The nanobody covered a surface formed by the N-terminal strand, a nearby loop and a partly helical patch of a phage integrase SAM-like domain-containing protein from Myroides. No binding was measured; every structure and effect described here was predicted.

Target sequence: MQITIPVPTYLKKYLCVKYGNIKHVSKRTSLGIYLLDLLETDFNPKEILPTTGDDAYILDLSEFYANTLGVSLNVAKINNISNYLDKIFREHLFEFILIHKERTGRELPAIREFLEYYSITENDFKYETLYRDYKRFKERNPIKKGTRKIKRP

Starting nanobody: QVQLVESGGGLVQAGGSLRLSCAVSGRTKLIQLLGWFRQAPGKEREFVATITWSDGSTLYADSVKGRFTISRDTAKNMVFLQMNSLKIEDTALYYCAVSWVLVSEEQQRRLNPHYWGQGTQVTVSS

The two are predicted to dock like this:
């Protein structure tokens, strides 16, 4: 079964580099376990956030899940998957910036390096939006003195 | 989101033919499956035919197989239903619908599509 996930272009570019053009969902990965759990849940999300952008990312599920999930799958679950994938992108980007700023003292070169690696342009993801969301991420995840995590893009 | 506009319905004599058209606009990159459904007065909505957007694979309800043909024009974002050898029992409101999910043939017969058109009336008279 293939499920089309509505995503903005920056997120499509990120996902295609990270997972390939189509993500095969399996229990072998933590992402696959989470996506299958979200798809199998019978609840309606309390809030359905509108997805932005006209792009699409494809998830591929086994025939077993096609027979089980096809009856209960709805637009709300698809939008929740899109929002979760966007959260993965944002956390990765912001942790990358934090680690590189701690090492080099510079945010802008780290931002450029990350976005260039994923071929994400200013038209795809505005710097003003990035800085606002990064500032909020820093407030929730303050860097402890003497503790360091190193993450790769 | 997605907008669907049906046309081509009307009054036709039994044994006649009609061609329904569906124009699809909006977020068309999300389309995986398109279909025709119908609802006769006092009956539940029923599956008629589906087409897979990417490869043109088709599925038909047993009641229309061999008489109806679904087709698509991906360049124009259009779906068609050619209805031949029409019967009085084909009288219904015909809906175009789209799904973001590509499912098995078994599940397509009971699919609840994500977007629906307003419908076009087909009336078959003796």
């Amino acid at each position: 079964m293939q499920i089309t996930i509505p995503v903005p272009t920056y997120l499509k570019k990120y996902l295609c580099v990270k997972y390939g053009n189509i993500k095969h969902v399996s229990k072998r990965t933590s992402l696959g376990i989470y996506l299958l759990d979200l798809l199998e849940t019978d609840f309606n999300p309390k809030e359905i956030l509108p997805t932005t952008g006209d792009d699409a990312y494809i998830l591929d599920l086994s025939e077993f899940y096609a027979n089980t999930l096809g009856v209960s799958l709805n637009v709300a679950k698809i939008n929740n998957i899109s929002n979760y994938l966007d959260k993965i992108f944002r956390e990765h980007l912001f942790e990358f910036i934090l680690i590189h700023k701690e090492r080099t003292g510079r945010e802008l070169p780290a931002i450029r390096e990350f976005l260039e690696y994923y071929s994400i342009t200013e038209n795809d993801f505005k710097y003003e939006t990035l800085y606002r969301d990064y500032k909020r991420f820093k407030e929730r995840n303050p860097i402890k003195k003497g503790t360091r995590k190193i993450k790769r893009p | 989101q997605v907008q669907l506009v049906e046309s081509g319905g009307g009054l036709v004599q039994a044994g006649g033919s009609l061609r329904l058209s569906c124009a699809v606009s909006g977020r068309t990159k999300l389309i995986q499956l398109l279909g025709w459904f119908r609802q006769a007065p006092g009956k539940e909505r029923e599956f008629v035919a589906t087409i897979t957007w990417s490869d043109g694979s088709t599925l038909y309800a047993d009641s229309v197989k061999g008489r109806f043909t679904i087709s698509r024009d991906t360049a124009k974002n259009m779906v068609f239903l050619q209805m031949n050898s029409l019967k009085i029992e084909d009288t219904a409101l015909y809906y175009c619908a789209v799904s973001w999910v590509l499912v098995s043939e078994e599940q397509q017969r009971r699919l609840n599509p994500h977007y629906w058109g307003q419908g076009t009336q087909v009336t078959v008279s003796s």

Numbering runs sequentially along each chain, without an antibody scheme. At the start, the binder's CDR3 loop paired its backbone with target Q2 and T4 and laid side chains over the hydrophobic M1, I3, L73, V75 and I78. CDR1 reached target P6 and the acidic D54 and D55. Each step was compared with the working design, the best one so far, and only improvements were carried forward.

## Step 1: V101->R

Binder V101, nestled against target M1, I3 and L73, became arginine. Predicted affinity was lower, and the variant could not be placed reliably on the target. A long, charged side chain probably suited this hydrophobic spot poorly.

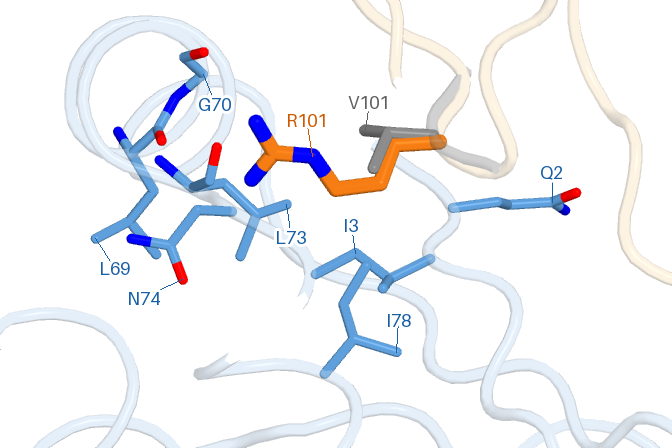
V101->R is overlaid on the earlier pose, with the old side chain gray, the new one orange and target residues, including I3, L73 and I78, blue. The close-ups each come from a single predicted structure, whose polar contacts are dashed; the text counts only contacts that most of the models share.

## Step 2: L102->I and V103->L

Binder L102 shared a backbone hydrogen bond with target Q2, while V103 touched target M1. The double swap was predicted to be harmful and left the binding mode uncertain. Altered branching or extra bulk may have disturbed the strand pairing, but neither swap could be blamed alone.

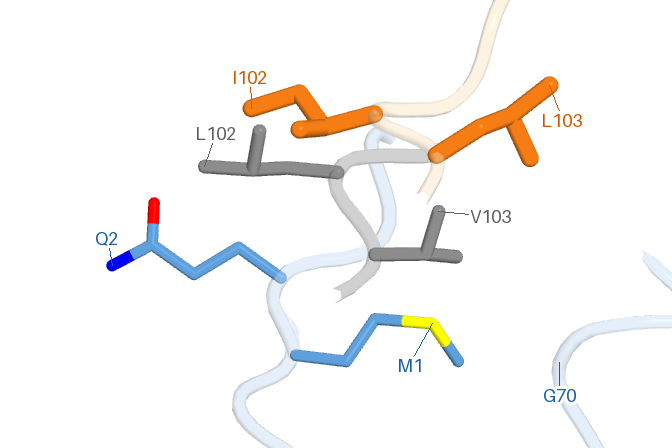
L102->I and V103->L are shown with target M1, Q2 and G70.

## Step 3: V101->F

The valine against target M1, I3 and L73 next became phenylalanine. This variant was inferior by the score, with no dependable model of the complex. Taken with step 1, this suggested that size mattered here and hydrophobicity alone was insufficient.

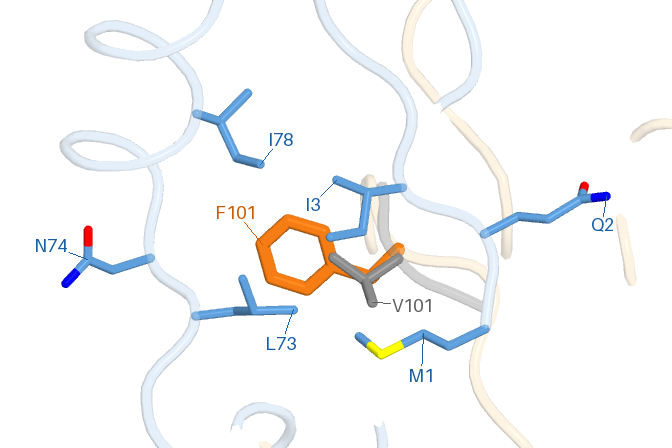
V101->F is shown with target M1, I3, L73 and I78.

## Step 4: L30->V

In CDR1, L30 rested on target T4 and P6. Shortening it was predicted to be harmless but brought no gain, so leucine stayed. Valine kept both contacts, while binder R27 gained packing on target T51 and binder W100 lost a hydrogen bond to target T4, changes that may have offset each other.

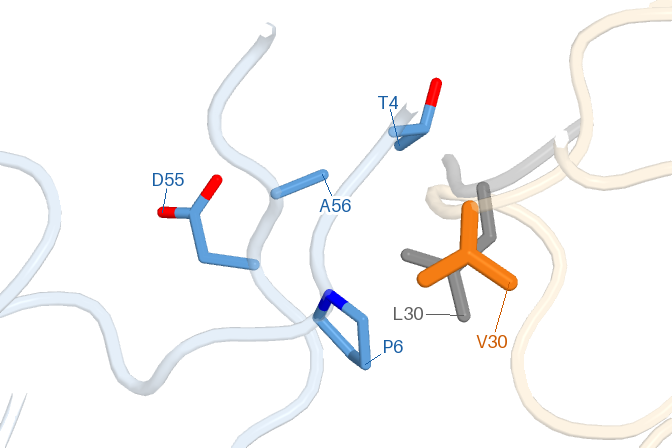
L30->V appears beside target T4, P6, D55 and A56.

## Step 5: R110->K

Binder R110 only grazed target V71. With lysine there, predicted affinity was about the same. Lysine found no lasting contact, so the swap apparently exchanged one peripheral positive charge for another.

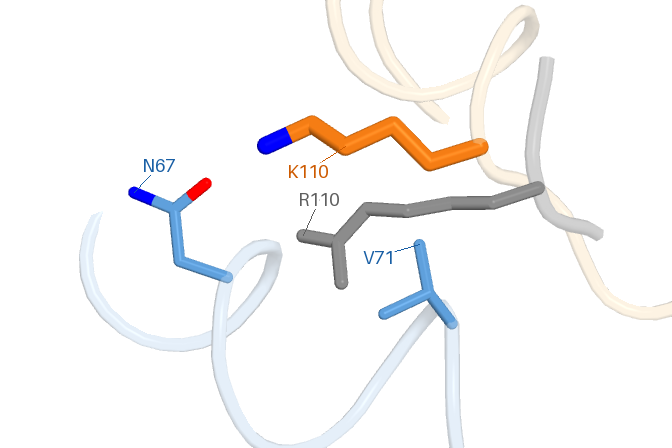
R110->K is shown with target N67 and V71.

## Step 6: R27->Q and W100->P

Binder R27 hydrogen-bonded to target T51 and G53 and formed a salt bridge with D54. Binder W100 covered target P6, V75 and I78 while its backbone bonded to T4. Together the swaps were predicted to be helpful, and both entered the working design.

Q27 kept only the bond to the target's G53 backbone. P100 preserved the backbone bonds to target T4 and packed against it, and binder H114 gained a hydrogen bond to the target's L73 backbone. Proline restricts backbone motion and may have held CDR3 in a shape suited to pairing, though the swaps were not tested separately.

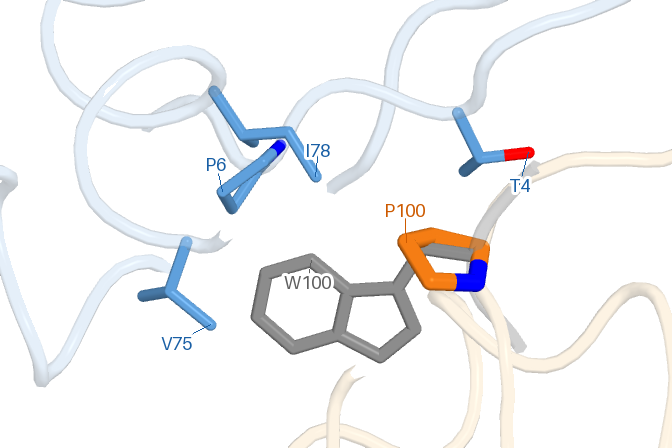
W100->P is shown among target T4, P6, V75 and I78.

## Step 7: Q107->L and H114->V

Binder Q107 hydrogen-bonded to target N67. Binder H114 bonded to the target's L73 backbone and lay against N74, V75 and I78. Predicted affinity was much higher after the swaps, and both were kept.

L107 leaned on target E63, and V114 contacted target L73, N74, V75 and I78. New hydrogen bonds joined binder S104 to target E63 and binder R110 to target N67. Valine plausibly matched the largely hydrophobic patch better than histidine, although either swap could have contributed.

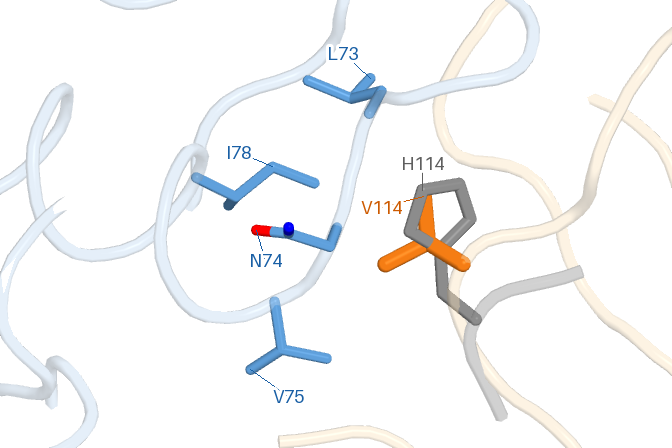
H114->V appears with target L73, N74, V75 and I78.

## Step 8: V114->L

Binder V114, lying across target L73, N74, V75 and I78, was enlarged to leucine. The two designs were about level by the score, so valine remained. Leucine kept all but the V75 contact, suggesting that the patch accepted either aliphatic side chain.

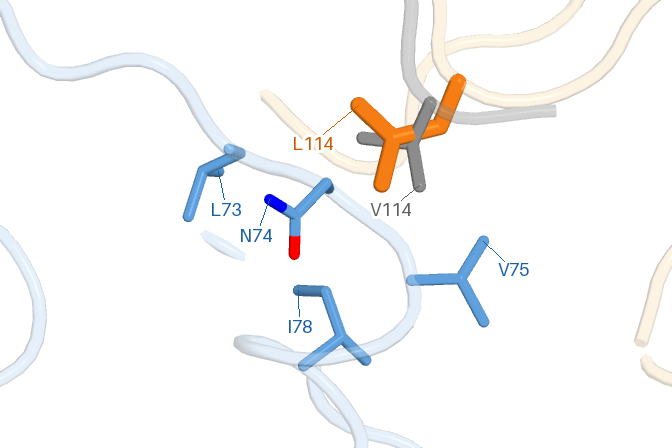
V114->L is shown with target L73, N74, V75 and I78.

## Step 9: L107->Q and R110->K

Binder L107 touched target E63, and R110 hydrogen-bonded to target N67. The pair was predicted to be harmless, without improving the working design. Q107 bonded to and packed against target N67, while K110 made no persistent contact, so one partner may have replaced another. Tolerance of the original glutamine also hinted, without isolating it, that H114->V had mattered more in step 7.

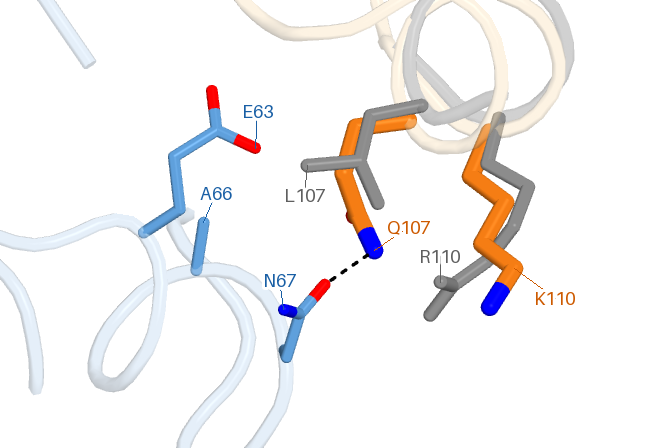
L107->Q and R110->K appear with target E63, A66 and N67.

## Step 10: L30->V

Binder L30 still rested on target T4 and P6 when valine was tried again. This time predicted affinity was higher, and the swap was adopted. V30 touched the same residues, but binder Q27 now reached target P6, and target G70 gained packing from binder L111 and a backbone hydrogen bond with binder N112. Perhaps the shorter side chain let the remodelled loops settle differently; the contrast with step 4 suggested that its value depended on the surrounding sequence.

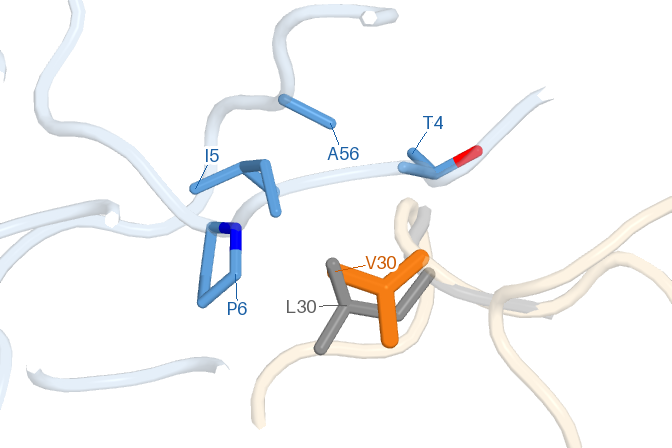
L30->V is shown beside target T4, I5, P6 and A56.

## Step 11: P100->Y and L107->Y

Binder P100 bonded to target T4 and packed against T4 and I78, while binder L107 touched target E63. The two tyrosines were inferior by the score.

Y100 kept the I78 contact but lost the packing and one hydrogen bond at T4. Y107 spread over target E63, A66 and N67. Among other shifts, binder V101 lost contact with target I3. A looser hold on the strand may have outweighed the wider helix contact, though the swaps' effects could not be separated.

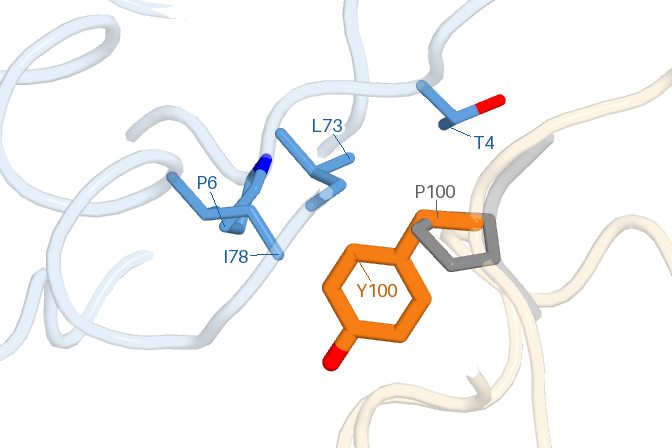
P100->Y is shown with target T4, P6, L73 and I78.

## Step 12: V114->L and Y115->K

Binder V114 lay on target L73, N74 and V75, and its neighbour Y115 also covered V75. Predicted affinity was far lower with these swaps. L114 lost the L73 contact, K115 found no stable partner, and binder Q27, L107 and L111 lost packing too. Since leucine had been tolerated in step 8, in a slightly different design, the likelier cause was replacing an aromatic ring with a charge beside a hydrophobic surface.

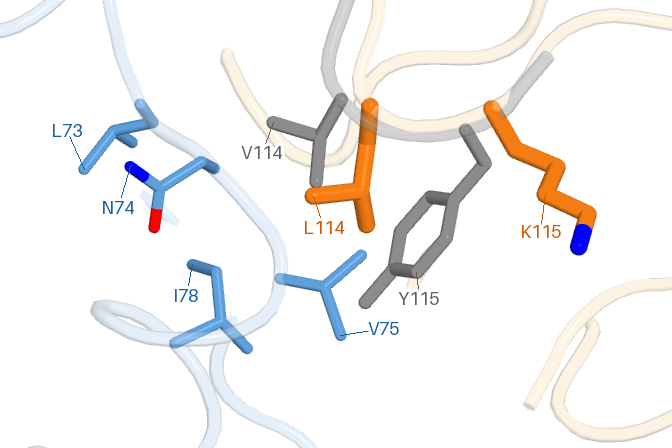
V114->L and Y115->K appear with target L73, N74, V75 and I78.

## Step 13: V103->A

Binder V103, in contact with target M1, was trimmed to alanine. The variant was superior by the score and became the working design. A103 still touched M1, which binder L107 now reached as well. Binder Q1 met target P50 and binder Q27 bonded to the target's T51 backbone, although the contacts with target G70 disappeared. A smaller residue probably eased packing around M1, consistent with the setback involving leucine in step 2.

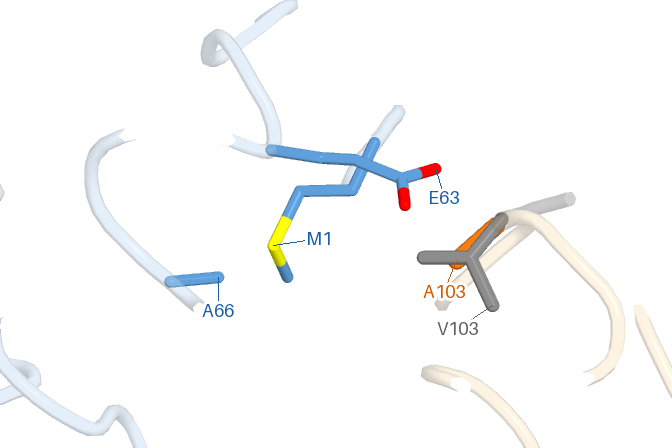
V103->A is shown with target M1, E63 and A66.

## Step 14: V30->I and L102->R

Binder V30 touched target P6, and L102 paired its backbone with target Q2. Predicted affinity was essentially unchanged, and neither swap was kept. I30 added contact with target T4, while R102 preserved the backbone bond, which probably explained why so different a side chain was tolerated.

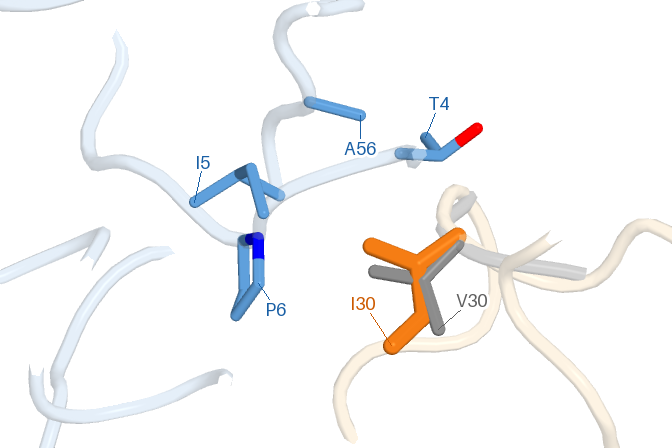
V30->I appears beside target T4, I5, P6 and A56.

## Step 15: Y115->W

Binder Y115 lay against target V75. Tryptophan was predicted to be harmless but no better, so tyrosine stayed. The larger ring touched target I78 instead, apparently trading one hydrophobic contact for another.

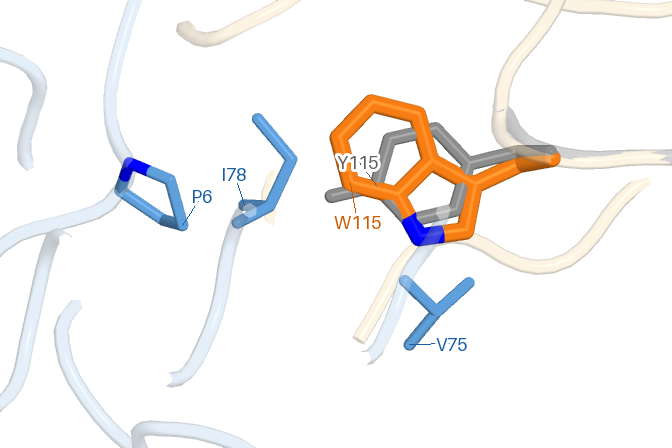
Y115->W is shown with target P6, V75 and I78.

## The final design

The best design came from step 13 and carried R27->Q, L30->V, W100->P, V103->A, Q107->L and H114->V. Its predicted affinity was far higher than at the start, and its interface was modelled with confidence.

Final nanobody: QVQLVESGGGLVQAGGSLRLSCAVSGQTKVIQLLGWFRQAPGKEREFVATITWSDGSTLYADSVKGRFTISRDTAKNMVFLQMNSLKIEDTALYYCAVSPVLASEELQRRLNPVYWGQGTQVTVSS

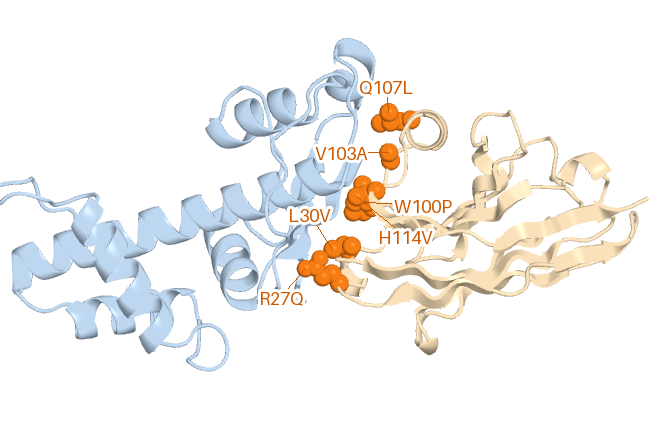
The whole final complex shows the target in pale blue, the binder in pale orange and side chains that differ from the start as orange spheres.

## What this target wants

The predictions favored a CDR3 that paired with the target's N-terminal strand through the backbones of binder positions 100 and 102. Compact side chains did best around this pairing: proline at 100, valine at 101 against target I3 and L73, and alanine at 103 against target M1. Position 102 accepted leucine or arginine.

Over target L73 to I78, the predictions favored an aliphatic residue at binder 114 and an aromatic one at 115. In CDR1, valine at 30 helped once other swaps were present, alongside Q27 and the retained salt bridge from binder K29 to target D55. Binder 107 and 110 appeared more permissive.

The predictions argued against arginine or phenylalanine at binder 101. Less certainly, because these came in paired swaps, they disfavored lysine at 115, extra bulk at 103, and tyrosines at 100 and 107 together.